# Side-chain replacements in a minibinder against an archaeal cofactor biosynthesis domain

The target was an archaeal dinitrogenase iron-molybdenum cofactor biosynthesis domain-containing protein, possibly a single domain of it: MRIAVSYDEGEVSRHFGSSDRFKLYETDDKDVVDTRIIENPARGHDAVIDVLAPYSINAVISGSVCTAGARRMESMGITVYSGIKGDADGKVKELLEGKLLSDREKMSRSDISIM

The starting design was a 94-residue minibinder: SPNDRRLARASREAQKLLTPAERRELVRIVRQVGRIPFHEIMVKLKDFFDSAIGDFAERTGDKRGADELDRLLDQMFDAAEAIEEERQRARRHN

Structure prediction before any mutation:
């Protein structure tokens, strides 16, 4: 499984479409087996998604992700985890342990709680 | 209020980097702060600025200006959130 985190000096960065860097995680089951940091000169969701496309990402962790960007990534089979703050490595670990909710899962749980 | 002035200031600064069409759309969104649900304002602002930042970078090649738009988005989020908190507090006392 391959995870991309919008990345700022150890932490999840605030905005997907303007992040200077991404940290890519190669994972096997619940283990991180490799990481690399890539520079991102692109701005705006389409250009940033195009930067990530060659890496065959399965999931993205970021602070904010615009609606169009989230929809496009979901249509590509990429699971979006937005509204995330804190230590990047820690958030990837939470995802692998099933402790991080995707945007789709948050909507379902929020709807259930309201009802 | 101070938060309304902060929002307007951030909007005016962002408009310096925007096209005329983008300026009109941003003004339209800002006028809705405090009048429609706060979550809806946050969605409108993030979607607007993502498009505007990408278009600015493509149009100008100016990464510094694109990053300034990103900073101004954060300021506008903070101001809009403070305005919503003031509204919630006022409703509880009425």
């Amino acid at each position: 499984m391959r995870i991309a985190v919008s990345y700022d000096e150890g932490e999840v960065s605030r905005h997907f479409g303007s992040s200077d860097r991404f940290k890519l995680y190669e994972t096997d089951d619940k283990d991180v087996v490799d990481t690399r940091i890539i520079e991102n000169p692109a701005r705006g969701h389409d250009a940033v998604i195009d930067v990530l496309a060659p890496y065959s990402i399965n999931a993205v962790i970021s602070g904010s992700v615009c609606t169009a960007g989230a929809r496009r990534m979901e249509s590509m089979g990429i699971t979006v985890y937005s509204g995330i703050k804190g230590d990047a490595d820690g958030k990837v670990k939470e995802l692998l342990e099933g402790k991080l909710l995707s945007d789709r899962e948050k909507m379902s749980r929020s709807d259930i709680s309201i009802m | 209020s101070p938060n309304d002035r902060r929002l307007a200031r951030a909007s005016r600064e962002a408009q310096k980097l925007l096209t005329p069409a983008e300026r009109r759309e941003l003004v339209r969104i800002v006028r809705q702060v405090g009048r429609i649900p706060f979550h809806e304002i946050m969605v409108k602002l993030k979607d607007f600025f993502d498009s505007a930042i990408g278009d600015f970078a493509e149009r100008t090649g100016d990464k510094r200006g694109a990053d300034e738009l990103d900073r101004l988005l954060d300021q506008m989020f903070d101001a809009a959130e403070a305005i919503e908190e003031e509204r919630q507090r006022a409703r509880r006392h009425n």

The site consisted mostly of target loops, which carried Arg14, His15, Gly17, Ser18 and Asp20 in one stretch, Arg43 and Gly44 in another, and Ser64, Val65 and Cys66 in a third. Target His45 and Thr67 lay in adjoining helices. All structures and binding effects here were predicted by a model, and experiments might show otherwise. Each candidate was made from the best design at that point, called the parent, and compared with it.

## The binder surface along helices 3 and 4

The first candidate combined Asp70→Glu and Leu73→Arg in binder helix 4, and computed binding went down. The replacements lengthened an acidic side chain and exchanged a hydrophobic one for a positive charge. Neither this candidate nor the starting design could be placed reliably on the target, so contacts offered no explanation.

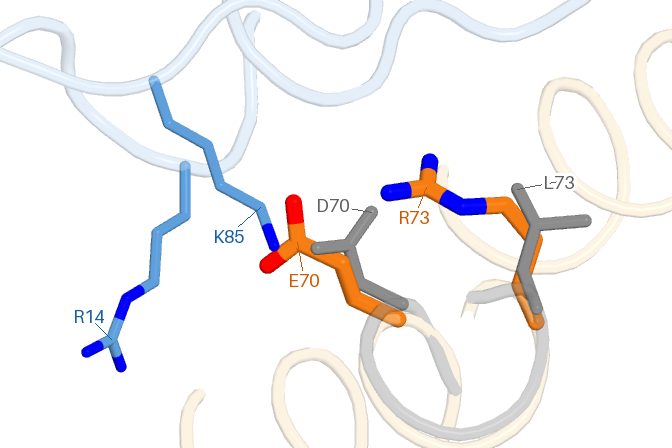
Asp70→Glu and Leu73→Arg near target Arg14 and Lys85, with the parent laid onto the candidate's pose; old side chains are gray, new ones orange and target residues blue. These views use one predicted model apiece and draw its polar contacts as dashes; the text goes by what most predictions agree on, which may be fewer bonds.

Pairing Asp67→Arg with Leu73→Arg also lowered computed binding. Helix 4 became considerably more positive, but the binder's position remained uncertain, and the loss could not be traced to either arginine.

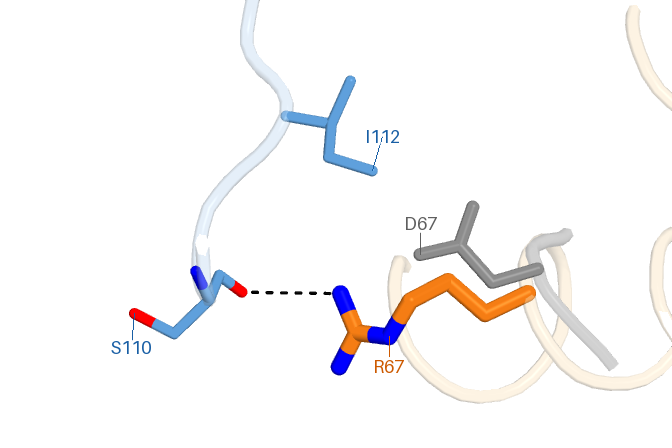
Asp67→Arg with target Ser110 and Ile112, the parent overlaid on the candidate's pose.

With Lys63→Arg and Asp67→Lys, both in helix 4, computed binding again fell. One replacement preserved a positive charge and the other reversed a negative one. No dependable binding arrangement emerged, and the starting design remained the parent.

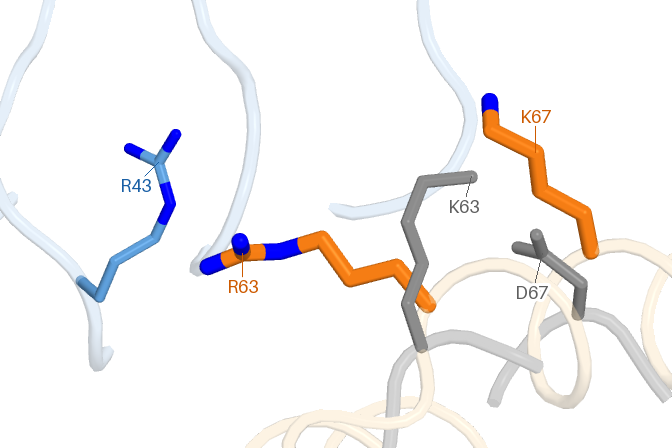
Lys63→Arg and Asp67→Lys with target Arg43, the parent overlaid on the candidate's pose.

Lys46→Thr in helix 3, together with Asp67→Arg in helix 4, raised computed binding sharply. The binder now took up a well-defined position, with its Thr46 resting against target Ser64, Val65 and Cys66. Binder Arg67 formed a salt bridge with target Asp20, although it also lay near the like charge of target Arg43. A short, uncharged threonine plausibly fitted against the loop where a long, charged lysine could not, but this comparison alone did not separate the two replacements. Both were carried forward.

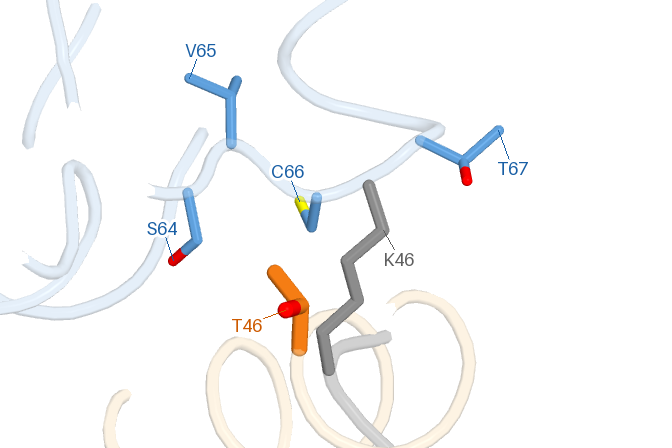
Lys46→Thr with target Ser64, Val65, Cys66 and Thr67.

## The His15 and Ser18 loop

When Leu73→Arg was made alone in the new parent, computed binding went up. The leucine in helix 4 had simply leaned on target His15, whereas arginine kept that contact and added hydrogen bonds to target His15 and Ser18. A long side chain with a polar tip appeared to suit this polar loop. Elsewhere, binder Asp70 gained a salt bridge with target Arg43, while binder Ile53 and Asp70 lost their packing against target Ser18, and binder Phe77 left target Ser64.

Arg73 was retained. The resulting parent differed from the second candidate only by Lys46→Thr, yet that candidate had fallen below the starting design. With both arginines present, therefore, position 46 made a large difference to predicted binding.

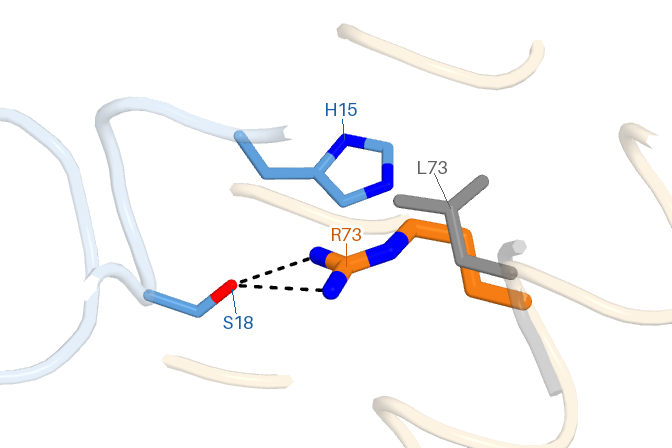
Leu73→Arg with target His15 and Ser18.

## Helix 3 against the Arg43 and Cys66 segments

Asp47→Gln in binder helix 3 sent computed binding steeply down. The aspartate had fitted against target Cys66 and Thr67, hydrogen bonding to both the backbone and the side chain of Thr67. With glutamine, the binder could no longer be placed with confidence. A short carboxylate can accept hydrogen bonds from neighboring backbone and hydroxyl groups at once, and the longer, neutral amide probably could not reproduce that arrangement.

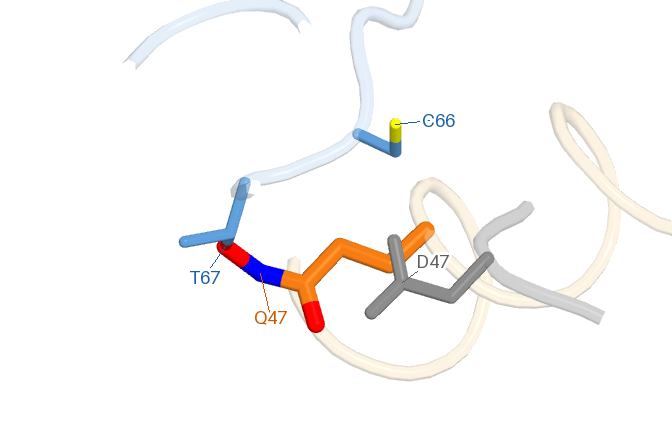
Asp47→Gln with target Cys66 and Thr67.

A large drop in computed binding also followed Asp47→Met with Asp50→Thr. In the parent, binder Asp50 lay against target Gly44, His45 and Cys66 and hydrogen bonded to the backbone and side chain of His45, much as binder Asp47 did with target Thr67. The candidate had no reliable placement. Removing both carboxylates likely dismantled these anchors, although the separate cost at position 50 was unknown.

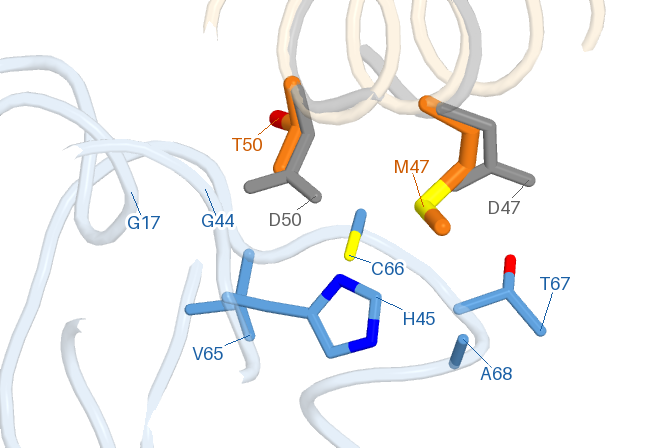
Asp47→Met and Asp50→Thr, laid onto the parent's pose, with target Gly44, His45, Cys66, Thr67 and nearby residues.

Farther along helix 3, Gly54→Ser and Ala57→Gln together reduced computed binding. Binder Gly54 had only grazed target Arg43 and Gly44, and serine added a hydrogen bond to the Arg43 backbone. Position 57 touched target Arg43 as either alanine or glutamine. These contacts did not explain the decline, though the larger polar groups may have cost more to remove from water than the new bond repaid.

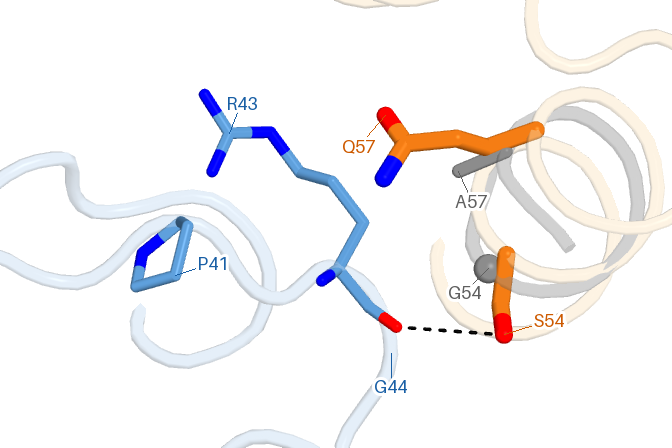
Gly54→Ser and Ala57→Gln with target Pro41, Arg43 and Gly44.

The candidate carrying Thr46→Leu and Asp47→Thr showed far lower computed binding. The parent's two residues had together covered the target from Ser64 to Thr67, and without them the binder's position became uncertain. Leucine may have been too bulky, but the loss of binder Asp47 could have been enough, given the earlier result with glutamine. None of the replacements in this group was kept.

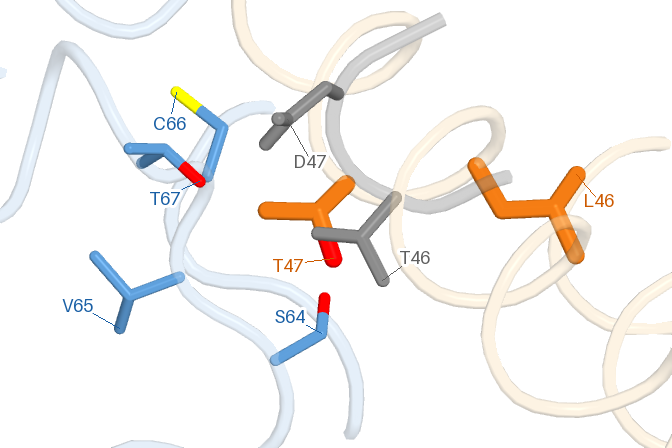
Thr46→Leu and Asp47→Thr, laid onto the parent's pose, with target Ser64, Val65, Cys66 and Thr67.

## The periphery

Phe38→Trp in helix 3 and Glu81→Arg in helix 4 brought computed binding down by a wide margin. Neither original residue had made a consistent contact with the target. In the candidate, the binder shifted, and its Trp38 brushed target Ser113 and Met115. Binder Arg81 lay against target Met115 and hydrogen bonded to its backbone, but also approached the positive charge of target Lys85. Binder His39 met target Met107 as well. These added contacts outside the site apparently came with a less favorable overall fit, and the parent was unchanged.

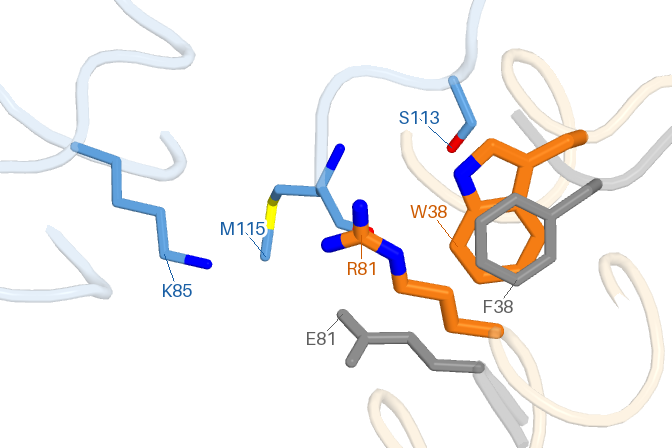
Phe38→Trp and Glu81→Arg with target Lys85, Ser113 and Met115.

## Helix 4 against Arg14, His15 and Arg43

With Glu58→Arg in helix 3 and Asp70→Glu in helix 4, computed binding rose. Position 58 made no lasting target contact before or after. Binder Asp70 had formed a hydrogen bond with target Ser18 and a salt bridge with target Arg43; glutamate gave up the hydrogen bond, kept the bridge and packed against both residues. Its extra methylene may have improved the fit, though a contribution from the charge reversal at position 58 could not be excluded. Glu70 had also appeared in the unsuccessful first candidate, so any benefit probably depended on an already well-seated binder. Both replacements passed into the parent.

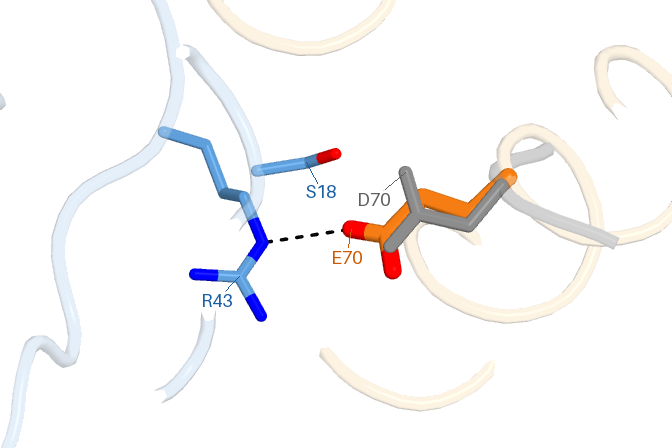
Asp70→Glu with target Ser18 and Arg43.

Arg73→Thr combined with Asp74→Ser cut computed binding heavily. Binder Thr73 still touched target His15 but lacked the arginine's hydrogen bonds to target His15 and Ser18. Binder Asp74 had packed against target Arg14, formed a salt bridge with it and hydrogen bonded to target His15, whereas serine made only a backbone hydrogen bond with Arg14. A new salt bridge between binder Glu81 and target Arg14 did not compensate. The shorter, neutral pair probably lacked the reach and charge that this loop favored.

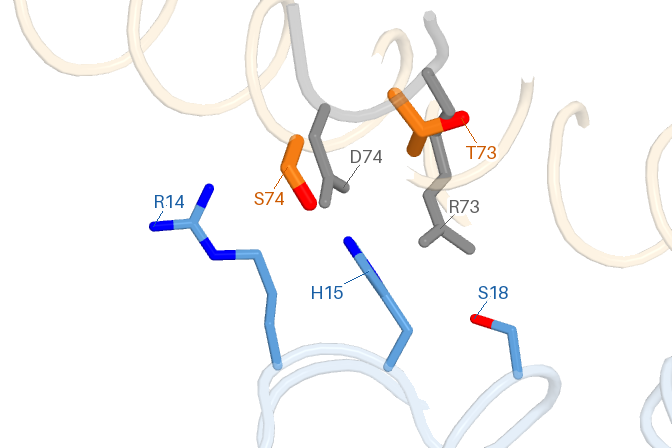
Arg73→Thr and Asp74→Ser with target Arg14, His15 and Ser18.

The single replacement Glu70→Phe produced a large fall in computed binding. Phenylalanine stayed against target Ser18 but could not form the salt bridge with target Arg43. The binder moved, and its Asp50 lost both its packing against target Gly44 and His45 and its hydrogen bond to the His45 backbone. Binder His39 reached target Asp103 and Met107, and binder Asp74 gained a backbone hydrogen bond with target Arg14, without offsetting the loss. An acid at position 70 thus seemed to help hold both helices in register.

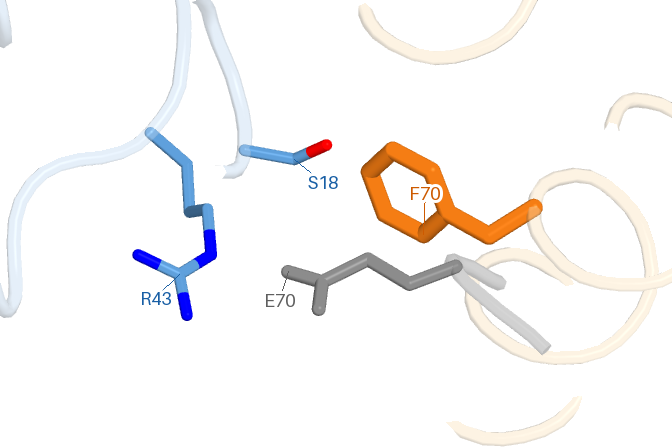
Glu70→Phe with target Ser18 and Arg43.

Phe77→Gln in helix 4 left computed binding essentially unchanged. Packing against target His15 gave way to a hydrogen bond with the same residue, while binder Thr46 lost contact with target Ser64 and binder Ala57 with target Arg43. Histidine can partner either an aromatic ring or an amide, and the gains and losses may have balanced. The parent kept Phe77.

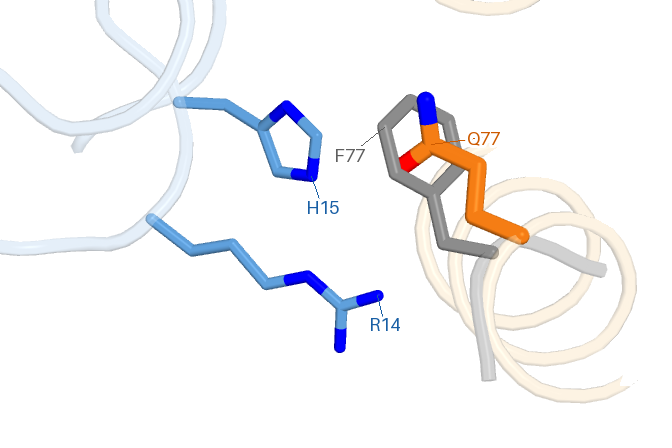
Phe77→Gln with target Arg14 and His15.

## The outer positions of helix 3

After Phe38→Met, computed binding held about level. Neither side chain engaged the target consistently, which likely explained why one hydrophobic residue could stand in for the other. The replacement was not adopted.

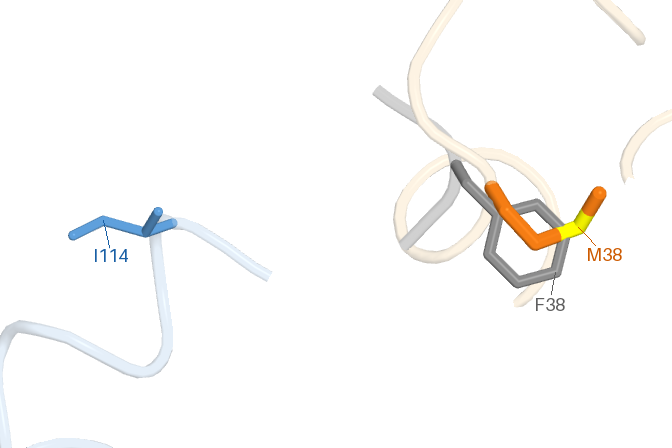
Phe38→Met with target Ile114.

Gly54→Ala likewise made no appreciable difference to computed binding. Alanine, like glycine, only skimmed target Arg43 and Gly44, and binder Ala57 lost its contact with target Arg43. There appeared to be room for a methyl group but little to gain from it, and Gly54 stayed.

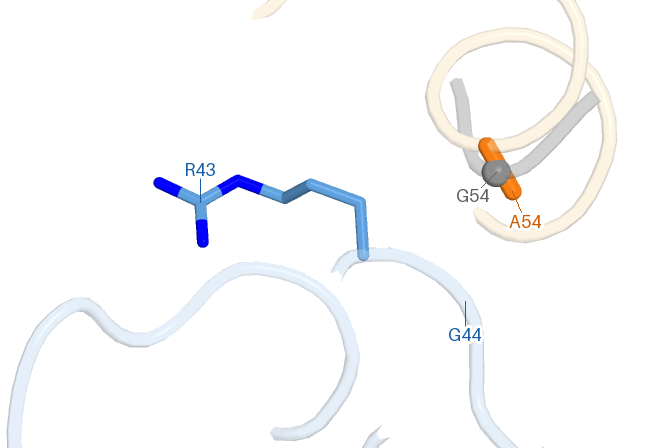
Gly54→Ala with target Arg43 and Gly44.

## The whole interface

The best design carried Lys46→Thr, Glu58→Arg, Asp67→Arg, Asp70→Glu and Leu73→Arg. Its computed binding was far above that of the starting design, and its interface was predicted with confidence.

Its sequence was: SPNDRRLARASREAQKLLTPAERRELVRIVRQVGRIPFHEIMVKLTDFFDSAIGDFARRTGDKRGARELERLRDQMFDAAEAIEEERQRARRHN

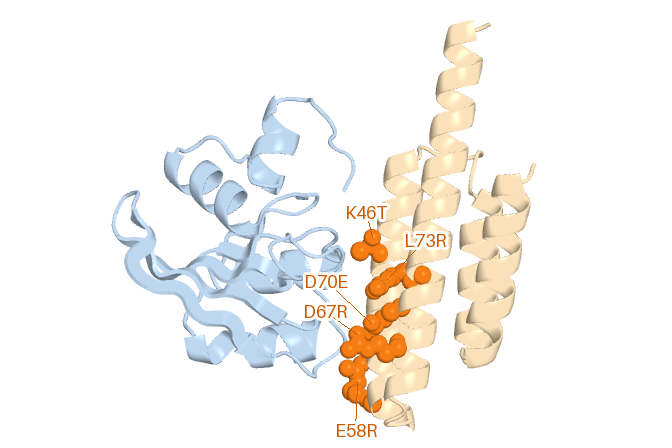
The final complex, with the target in pale blue, the binder in pale orange and side chains that differ from the starting design as orange spheres.

The predictions favored a largely polar binding face spread over two helices. On binder helix 3, they favored a compact threonine at position 46 against target Ser64 to Cys66, and aspartates at 47 and 50 to hydrogen bond with target Thr67 and His45, respectively. The evidence was most direct for Asp47, since Asp50 was never replaced alone. Binder Ile53 and Ala57 supplied packing against target Arg43.

On binder helix 4, the favored pattern matched the target's charges: Arg67 opposite target Asp20, Glu70 opposite target Arg43, and Asp74 and the unvaried Asp78 opposite target Arg14. Position 73 did best with arginine, a long hydrogen bond donor that reached target His15 and Ser18. Glutamine at binder position 77, methionine at 38 and alanine at 54 were each tolerated without benefit.

The predictions argued against lysine at binder position 46, any of the tested substitutes for Asp47, an aromatic ring at 70, and a short, neutral pair at 73 and 74. They also disfavored the larger polar pair at 54 and 57 and the combination of Trp38 with Arg81, both of which added contacts while lowering computed binding.